The site on TrmB, a transcriptional regulator from Pseudomonadota, posed a problem of mixed chemistry. Greasy side chains on helix and strand lay among charged ones of both signs, and covering such a surface risks cutting those charges off from water without giving them partners.

The target sequence, possibly one domain of the protein: MDHIDRNLLVALHQNAKTTVKALSERVGLSQPSCAERIKRLVERGVIEKFSIQLSPKAVGFPISAIVRVRPFPGEVARVEQVIRDIGEIVQCDKVTGEDAFFCRLHLRSIEELDHCLGRIAHYATTSTSIVRSMPVANRLPPLGGPAPRTSSPSTRP

The starting design, an 85-residue minibinder: GDEEEEEEDREILEEVIKLDRLQFERWARQRIRSPRRRRRALRKMRRFLNAERRRILAERAAGRRSFDDLIAEFQREFQRWWRQQ

Predicted structure:
């Protein structure tokens, strides 16, 4: 992946509806060459999909929580299945360490959160944190990136 | 500004307290079979949470400690109290 590919990824992350014309102008390629690069990024799985990002609060899910889940001995497979069946869990990582699962939930109410936890509690202990804010939201990792901090005391934004 | 932040802090505190209450209630239904003892445990839990709510709001108003530190301390104290039940 070269610097042109990185610039395309950054531009598309900022606005996925950016036209091939605008992208080609930004990176200094012909439109066919730019389109071919994007096609290859998709084919290689560098770009996994194009989709939307919702505001959970705006669509009626004002409560967000992070739930760490530690299955009882022998219950990992059962807990994983229960997690799959809970629609309010929108992301779950199976991780190393004492807590096998880290789940992100969006919920309509605290009662709904408690109901979800109750379903898991049959097979696991849980530790729940209600999300207060998100200081860093869904952003790209540094793609071989430059060192912009040479002109600023702040860290990379 | 400050009034919005204070309201947001108050809302977060109420959400945390409500979750703690609901979790304790579920635990009590499962672990305390005597209705009389269960009612007593729930009264003690409510007294604890009400006292903590008042303390946290007072300390937040005094401005000497961050609200995040107060919530973290409260969660540790509630879990410690709960383990003694």
């Amino acid at each position: 992946m070269d610097h042109i590919d990185r610039n395309l990824l950054v531009a598309l992350h900022q606005n996925a509806k950016t036209t091939v014309k605008a992208l080609s102008e930004r990176v200094g390629l012909s439109q066919p060459s730019c389109a071919e690069r994007i096609k290859r990024l998709v084919e290689r799985g560098v770009i996994e999909k194009f989709s939307i990002q919702l505001s959970p609060k705006a669509v009626g899910f004002p409560i967000s929580a992070i739930v760490r889940v530690r299955p009882f001995p022998g219950e990992v497979a059962r807990v994983e299945q229960v997690i799959r069946d809970i629609g309010e869990i929108v992301q779950c990582d199976k991780v190393t360490g004492e807590d096998a699962f880290f789940c992100r939930l969006h919920l309509r109410s605290i009662e709904e959160l408690d109901h979800c936890l109750g379903r898991i509690a049959h097979y696991a202990t849980t530790s729940t944190s209600i999300v207060r804010s998100m200081p860093v939201a869904n952003r790209l990792p540094p793609l071989g990136g430059p060192a912009p901090r040479t002109s600023s005391p702040s860290t990379r934004p | 500004g400050d009034e919005e932040e204070e309201e947001e802090d108050r809302e977060i505190l109420e959400e945390v307290i409500k979750l703690d209450r609901l979790q304790f209630e579920r635990w009590a239904r499962q672990r305390i079979r005597s209705p009389r003892r269960r009612r007593r445990a729930l009264r003690k839990m409510r007294r604890f949470l009400n006292a903590e709510r008042r303390r946290i709001l007072a300390e937040r108003a005094a401005g000497r400690r961050s609200f995040d530190d107060l919530i973290a301390e409260f969660q540790r104290e509630f879990q410690r109290w709960w383990r003694q039940q």

On the target, the helical part of the site comprised I110, E111, L113, D114, L117, G118 and A121. Strands supplied I63, T128, S129 and I130, and a loop supplied R132. Every structure and every effect on binding described here came from computation, not from an experiment. The starting design could not be placed reliably on the target. Each step mutated the best design so far, called the incumbent, and was compared with it.

## Step 1: L19I

The binder's L19, in helix 1, became its isomer isoleucine. Without a dependable starting complex, the leucine had no assignable partners. Predicted affinity fell, and the start remained the incumbent. The variant's placement was uncertain too, so contacts could not explain the difference.

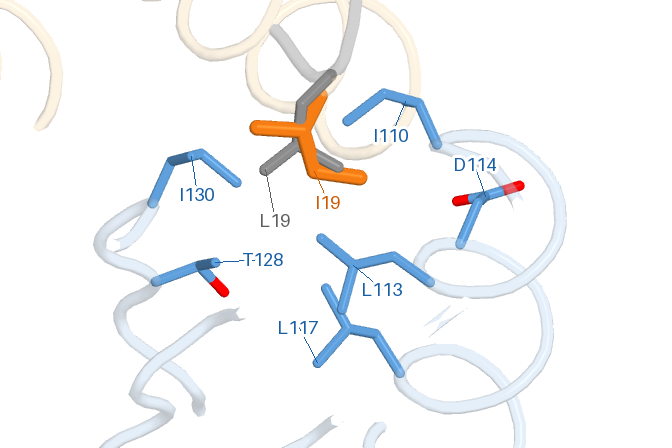
L19I, with the old side chain in gray, the new one in orange, and target residues I110, L113, D114, L117, T128 and I130 in blue. Dashes in these pictures mark polar contacts in a single prediction; the description keeps to bonds found in a majority of the models.

## Step 2: Q23M

One turn further along helix 1, the binder's Q23, also without assignable partners, became methionine. The variant ranked higher and became the incumbent. It had a defined position on the target, with M23 resting against the target's L117. Trading a polar amide for a flexible, nonpolar thioether probably made that leucine easier to cover.

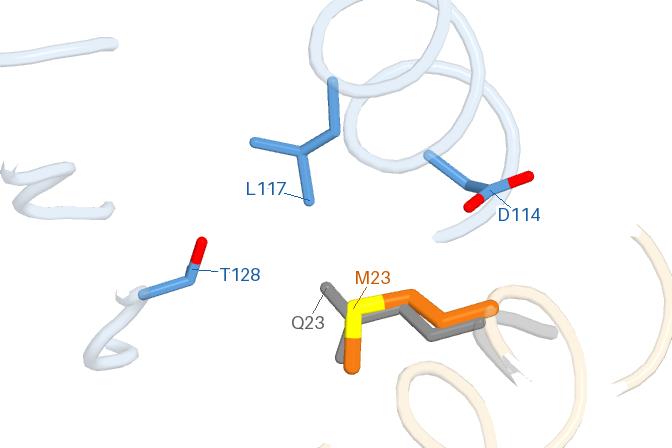
Q23M beside target residues D114, L117 and T128.

## Step 3: K18F, L22F and F67M

In binder helix 1, K18 and L22 both became phenylalanine, while F67 in helix 3 became methionine. K18 had touched the target's I110 and formed a salt bridge with E111, L22 had lain across I110, E111 and D114, and F67 had leaned on the target's R132.

Predicted affinity dropped steeply, and no trustworthy complex emerged. Losing the charge pair and putting bulky rings beside acidic residues were plausible causes, but no individual mutation could be blamed.

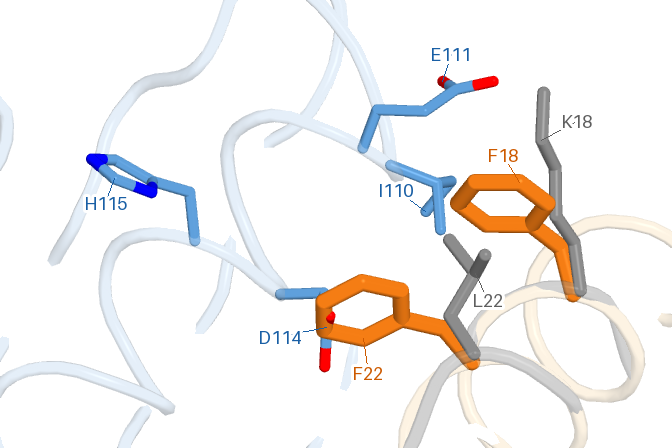
L22F and K18F, overlaid on the earlier design's pose, with target residues I110, E111, D114 and H115.

## Step 4: I12D, L22Y and M23R

This step put aspartate, tyrosine and arginine at nonpolar positions of binder helix 1. I12 had contacted the target's R132, L22 its I110, E111 and D114, and M23 its L117.

The combination was predicted to be strongly deleterious, and the binder lost its defined position. An aspartate near R132 and an arginine near D114 might look like good charge matches, but any such attraction was apparently outweighed, perhaps by lost packing or by the bulk of the tyrosine.

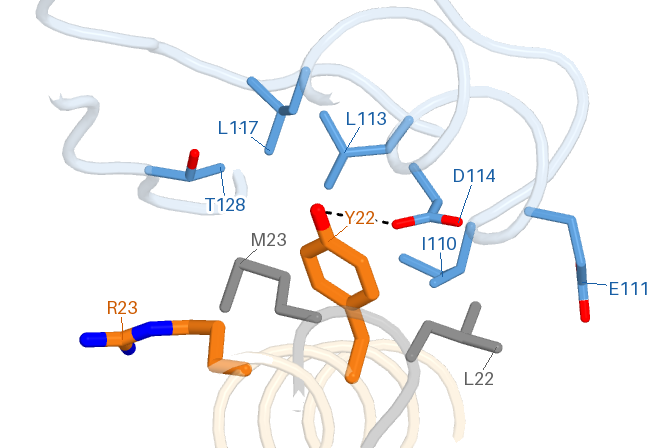
L22Y and M23R among target residues I110, E111, L113, D114, L117 and T128.

## Step 5: D9E, K18E and F67Y

Here the binder's D9 was lengthened, the charge of K18 was reversed, and F67 gained a hydroxyl. D9, in helix 1, had been salt-bridged to the target's R132, which F67 also touched. K18 had met the target's I110 and paired with E111.

The variant ranked far lower, with no reliable placement. Repulsion between the new E18 and the target's E111 was the obvious suspect, although the subtler mutations could also have contributed.

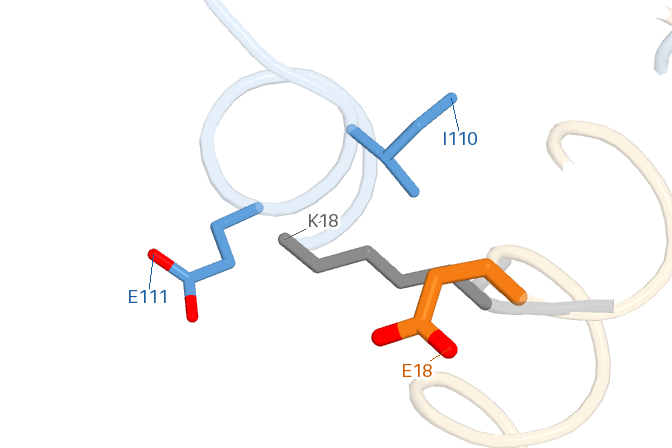
K18E next to target residues I110 and E111.

## Step 6: F67Q

The binder's F67, whose ring had rested on the target's R132, was changed alone to glutamine. This was predicted to be very harmful, and the binding geometry became uncertain. The ring may have mattered for that contact, or for holding the binder's own helices together, a job poorly suited to a polar amide.

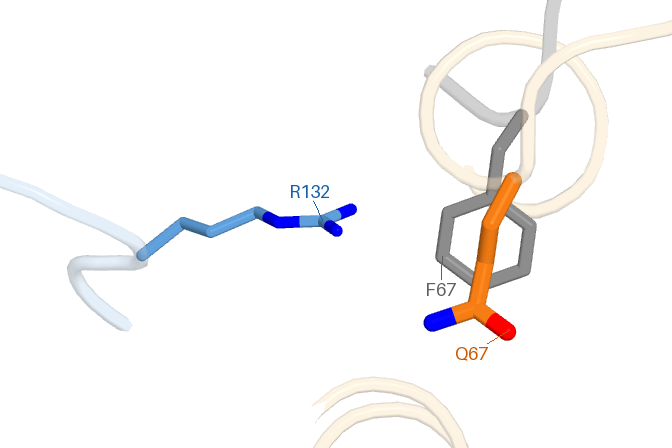
F67Q with the target's R132.

## Step 7: L22V

Valine replaced the binder's L22, which had spanned the target's I110, E111 and D114. Predicted affinity fell sharply, leaving no credible interface to inspect. Valine is shorter than leucine and branches next to the backbone, so it probably both reached less far and supported the helix less well.

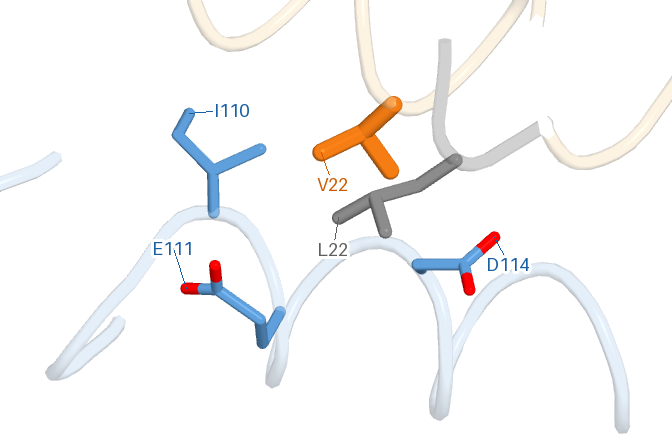
L22V facing target residues I110, E111 and D114.

## Step 8: E15L, V16I and L22V

L22V was next combined with E15L and V16I, also in binder helix 1. E15 had lain against the target's I63 and I110, V16 had only grazed I130, and L22 had covered I110, E111 and D114.

This design ranked far below the incumbent and could not be positioned with confidence. Since L22V alone had produced a large drop, the result said little about positions 15 and 16.

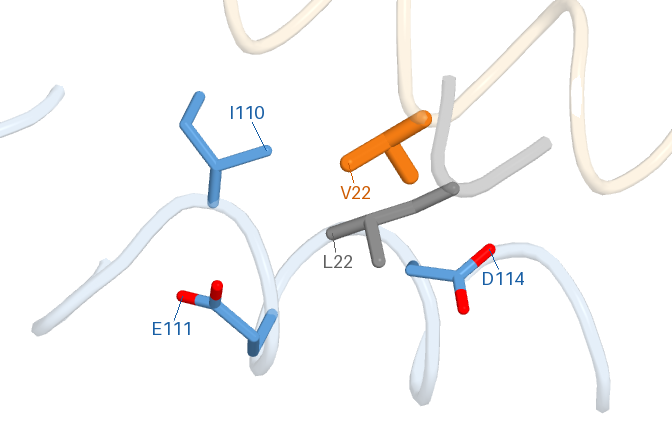
The L22V mutation of this variant, with target residues I110, E111 and D114.

## Step 9: D68I

In binder helix 3, D68 had formed a salt bridge with the target's R132 and was changed to isoleucine. The mutation was predicted to be about neutral and was not carried forward.

I68 only brushed R132, and the binder's F67 lost contact with that arginine. Meanwhile, the binder's E5 picked up a salt bridge to R132, and its L19 reached the target's L117. These gains may have offset the losses, suggesting that the arginine could accept different acidic partners.

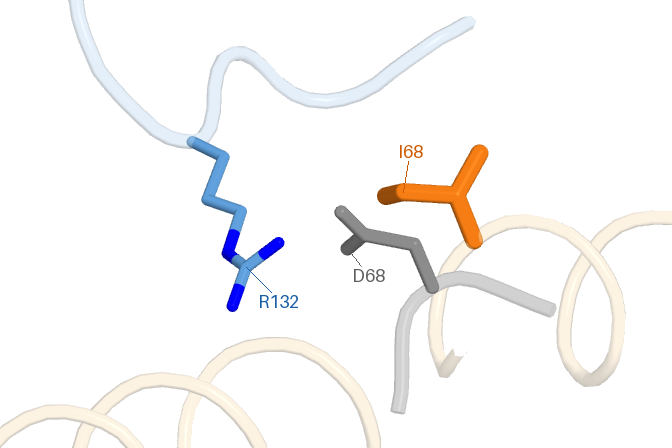
D68I near the target's R132.

## Step 10: M23Y

The binder's M23, which had touched the target's L117, became tyrosine. A large fall in predicted affinity followed, and the complex was no longer well defined. Methionine had now outranked both glutamine and tyrosine here, perhaps because it was nonpolar yet flexible enough to fit where a rigid ring could not.

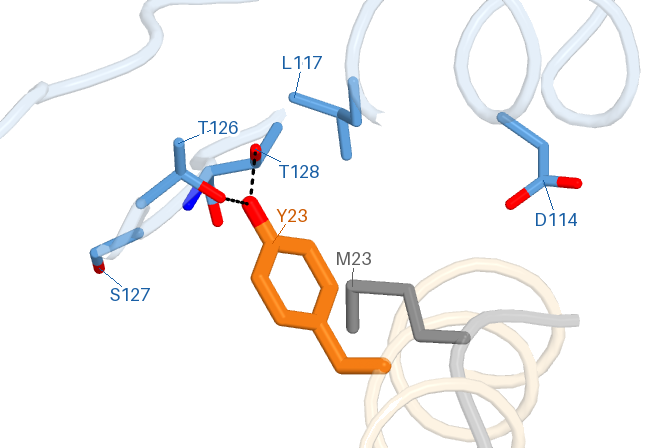
M23Y with target residues D114, L117, T126, S127 and T128.

## Step 11: E15R, L22I and M23F

Arginine, isoleucine and phenylalanine went into binder helix 1 together. E15 had contacted the target's I63 and I110, L22 its I110, E111 and D114, and M23 its L117.

The set was predicted to be highly deleterious and gave no dependable placement. Isoleucine shared the early branching of valine at 22, and phenylalanine the ring of tyrosine at 23, while arginine kept a charge beside the target's isoleucines. Any of these could have been responsible.

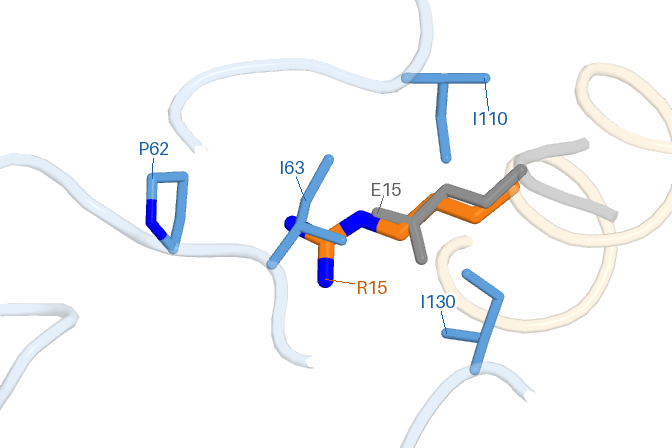
E15R among target residues P62, I63, I110 and I130.

## Step 12: L19M, R26P and D68A

The binder's L19 became methionine, R26 proline and D68 alanine. L19 had nestled among the target's I110, L113, D114 and T128. R26, further along helix 1, had paired with the target's D114 and lain over G118, and D68 had paired with R132.

The variant ranked much lower, with its position unresolved. Proline lacks the backbone NH that a helix uses for hydrogen bonding, which made R26P a likely culprit, though it was not tested alone.

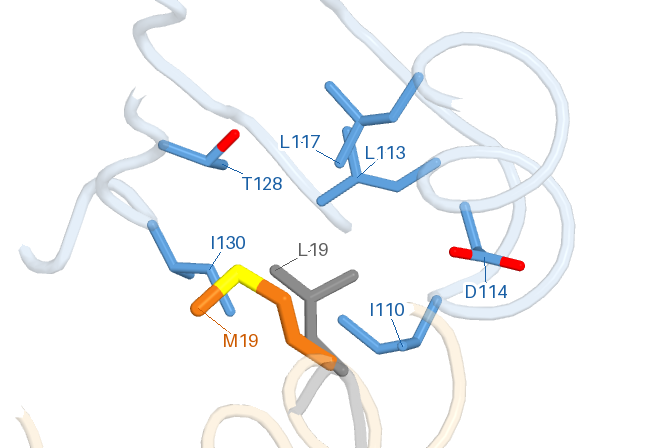
L19M, superimposed on the earlier design's pose, with target residues I110, L113, D114, L117, T128 and I130.

## Step 13: L22A

The binder's L22 was trimmed to alanine, removing most of the side chain that had met the target's I110, E111 and D114. Predicted affinity plunged, and no convincing complex was found. Alanine is an excellent helix former, so helix stability alone was unlikely to explain this position's sensitivity. Together with L22V, the result pointed to leucine's reach and shape.

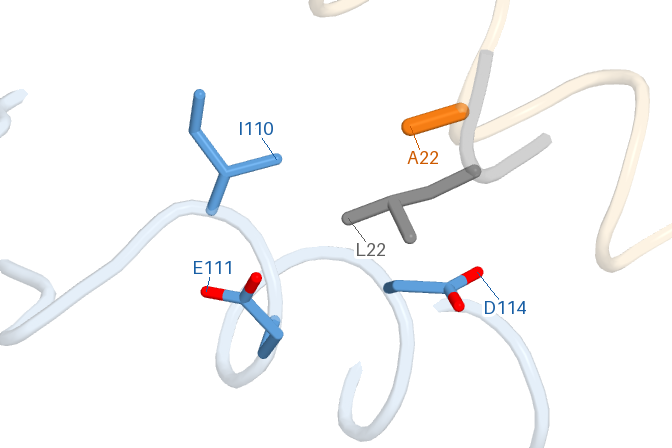
L22A opposite target residues I110, E111 and D114.

## Step 14: L19D, R26F and D68Q

Aspartate replaced the binder's L19, which had sat among the target's I110, L113, D114 and T128. Phenylalanine and glutamine replaced R26 and D68, the salt-bridge partners of the target's D114 and R132 respectively.

Together they were predicted to be severely harmful, and the binder had no settled position. Burying a carboxylate beside D114 while removing that residue's positive partner was probably costly, although the effects could not be separated.

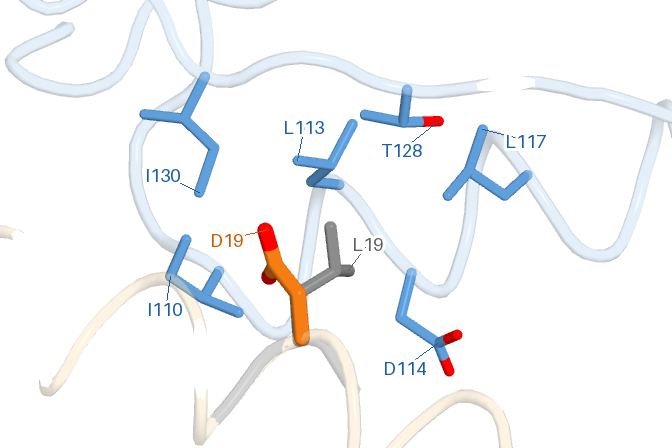
L19D, laid over the earlier design's pose, with target residues I110, L113, D114, L117, T128 and I130.

## Step 15: R26I

The binder's R26, which had bridged to the target's D114 and covered G118, was changed alone to isoleucine. The design ranked far lower and yielded no reliable contacts. A short, branched hydrocarbon could supply neither arginine's charge nor its length, and the loss of either might have accounted for the drop.

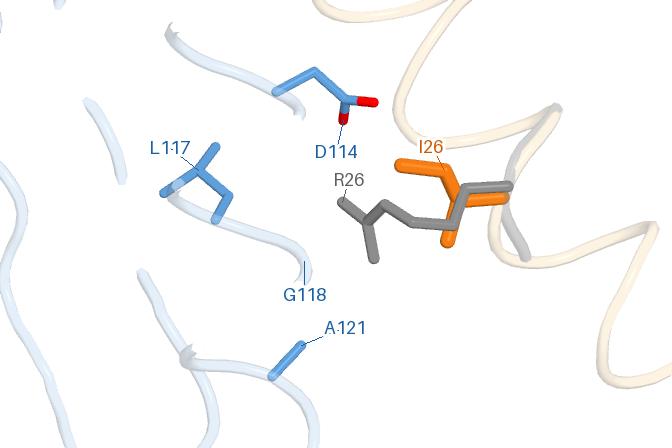
R26I, placed on the earlier design's pose, with target residues D114, L117, G118 and A121.

## Step 16: V16Y

Tyrosine replaced the binder's V16, which had made only glancing contact with the target's I130. Predicted affinity rose greatly, and this variant, carrying Q23M and V16Y, became the incumbent.

Y16 lay against I130 and hydrogen-bonded to its backbone. The longer side chain probably closed a gap to the strand, offering a ring for packing and a hydroxyl for the main chain. The binder's L19 also gained contact with the target's L117, while E15 lost the target's I63 and F67 lost R132. That last contact thus seemed dispensable, so its loss alone was a poor explanation for F67Q.

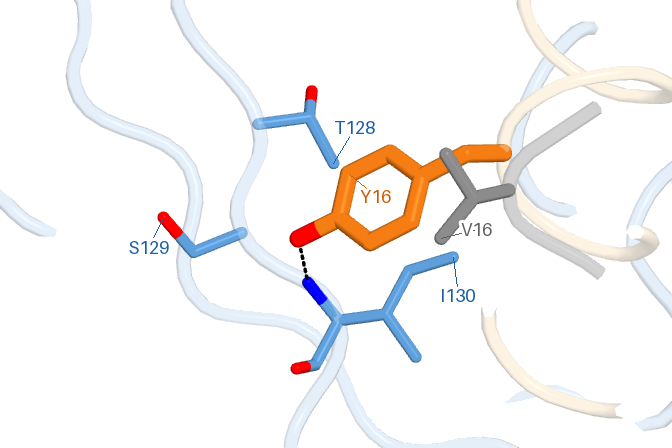
V16Y alongside target residues T128, S129 and I130.

## Step 17: E15M, D20S and W81A

The binder's E15, by now touching only the target's I110, became methionine. D20 in helix 1 became serine and W81 in helix 3 became alanine, neither having had a persistent target contact. The combination was predicted to be beneficial and became the incumbent.

M15 reached both I63 and I110 of the target, while S20 and A81 still made no lasting contact. The binder's Q75, in helix 3, gained a hydrogen bond to the backbone of the target's T128. Replacing a carboxylate beside isoleucines with a nonpolar chain was a plausible source of the gain, but indirect effects of D20S or W81A could not be excluded.

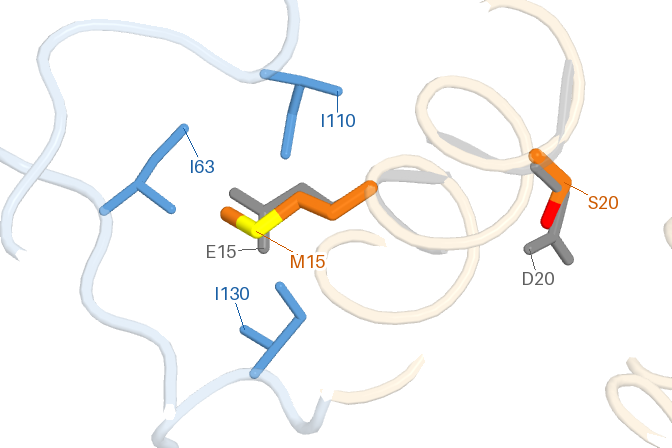
E15M and D20S with target residues I63, I110 and I130.

## The resulting design and the target's preferences

The best design overall carried E15M, V16Y, D20S, Q23M and W81A. It ranked far above the start and had a confidently predicted interface.

Its sequence: GDEEEEEEDREILEMYIKLSRLMFERWARQRIRSPRRRRRALRKMRRFLNAERRRILAERAAGRRSFDDLIAEFQREFQRAWRQQ

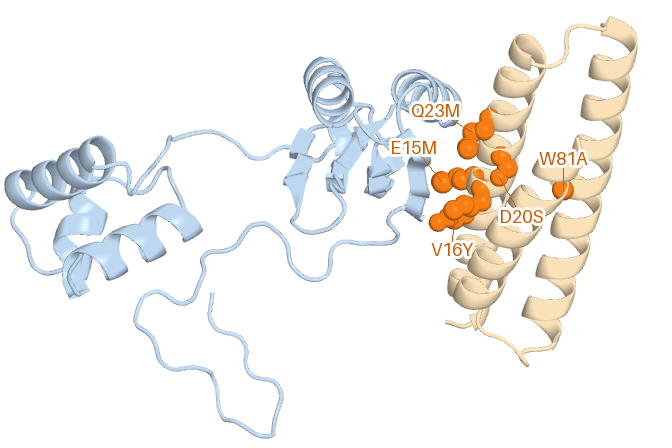
The whole final complex, with the target in pale blue, the binder in pale orange, and side chains that differ from the start as orange spheres.

The predictions favored a binder whose helix 1 presented an aliphatic stripe: M15 against the target's I63 and I110, L19 among I110, L113, D114, L117 and T128, and L22 across I110, E111 and D114. Methionine was also preferred at binder position 23, although its L117 contact was not among those of the final model. The target's strand backbone took hydrogen bonds from the binder's Y16 at I130 and Q75 at T128, with tyrosine at 16 giving the largest predicted gain.

Around that core, the favored design matched charges. The binder's K18 and R26 paired with the target's E111 and D114, and its E8, D9 and D68 paired with R132, against which I12 also rested. D68 appeared replaceable.

Single mutations argued against shortening the binder's L22, and against isoleucine at 19 or 26, tyrosine at 23 and glutamine at 67. With less certainty, because they came only in combinations, the predictions also disfavored acids at 18 or 19, aromatic rings at 18 or 22, and proline at 26.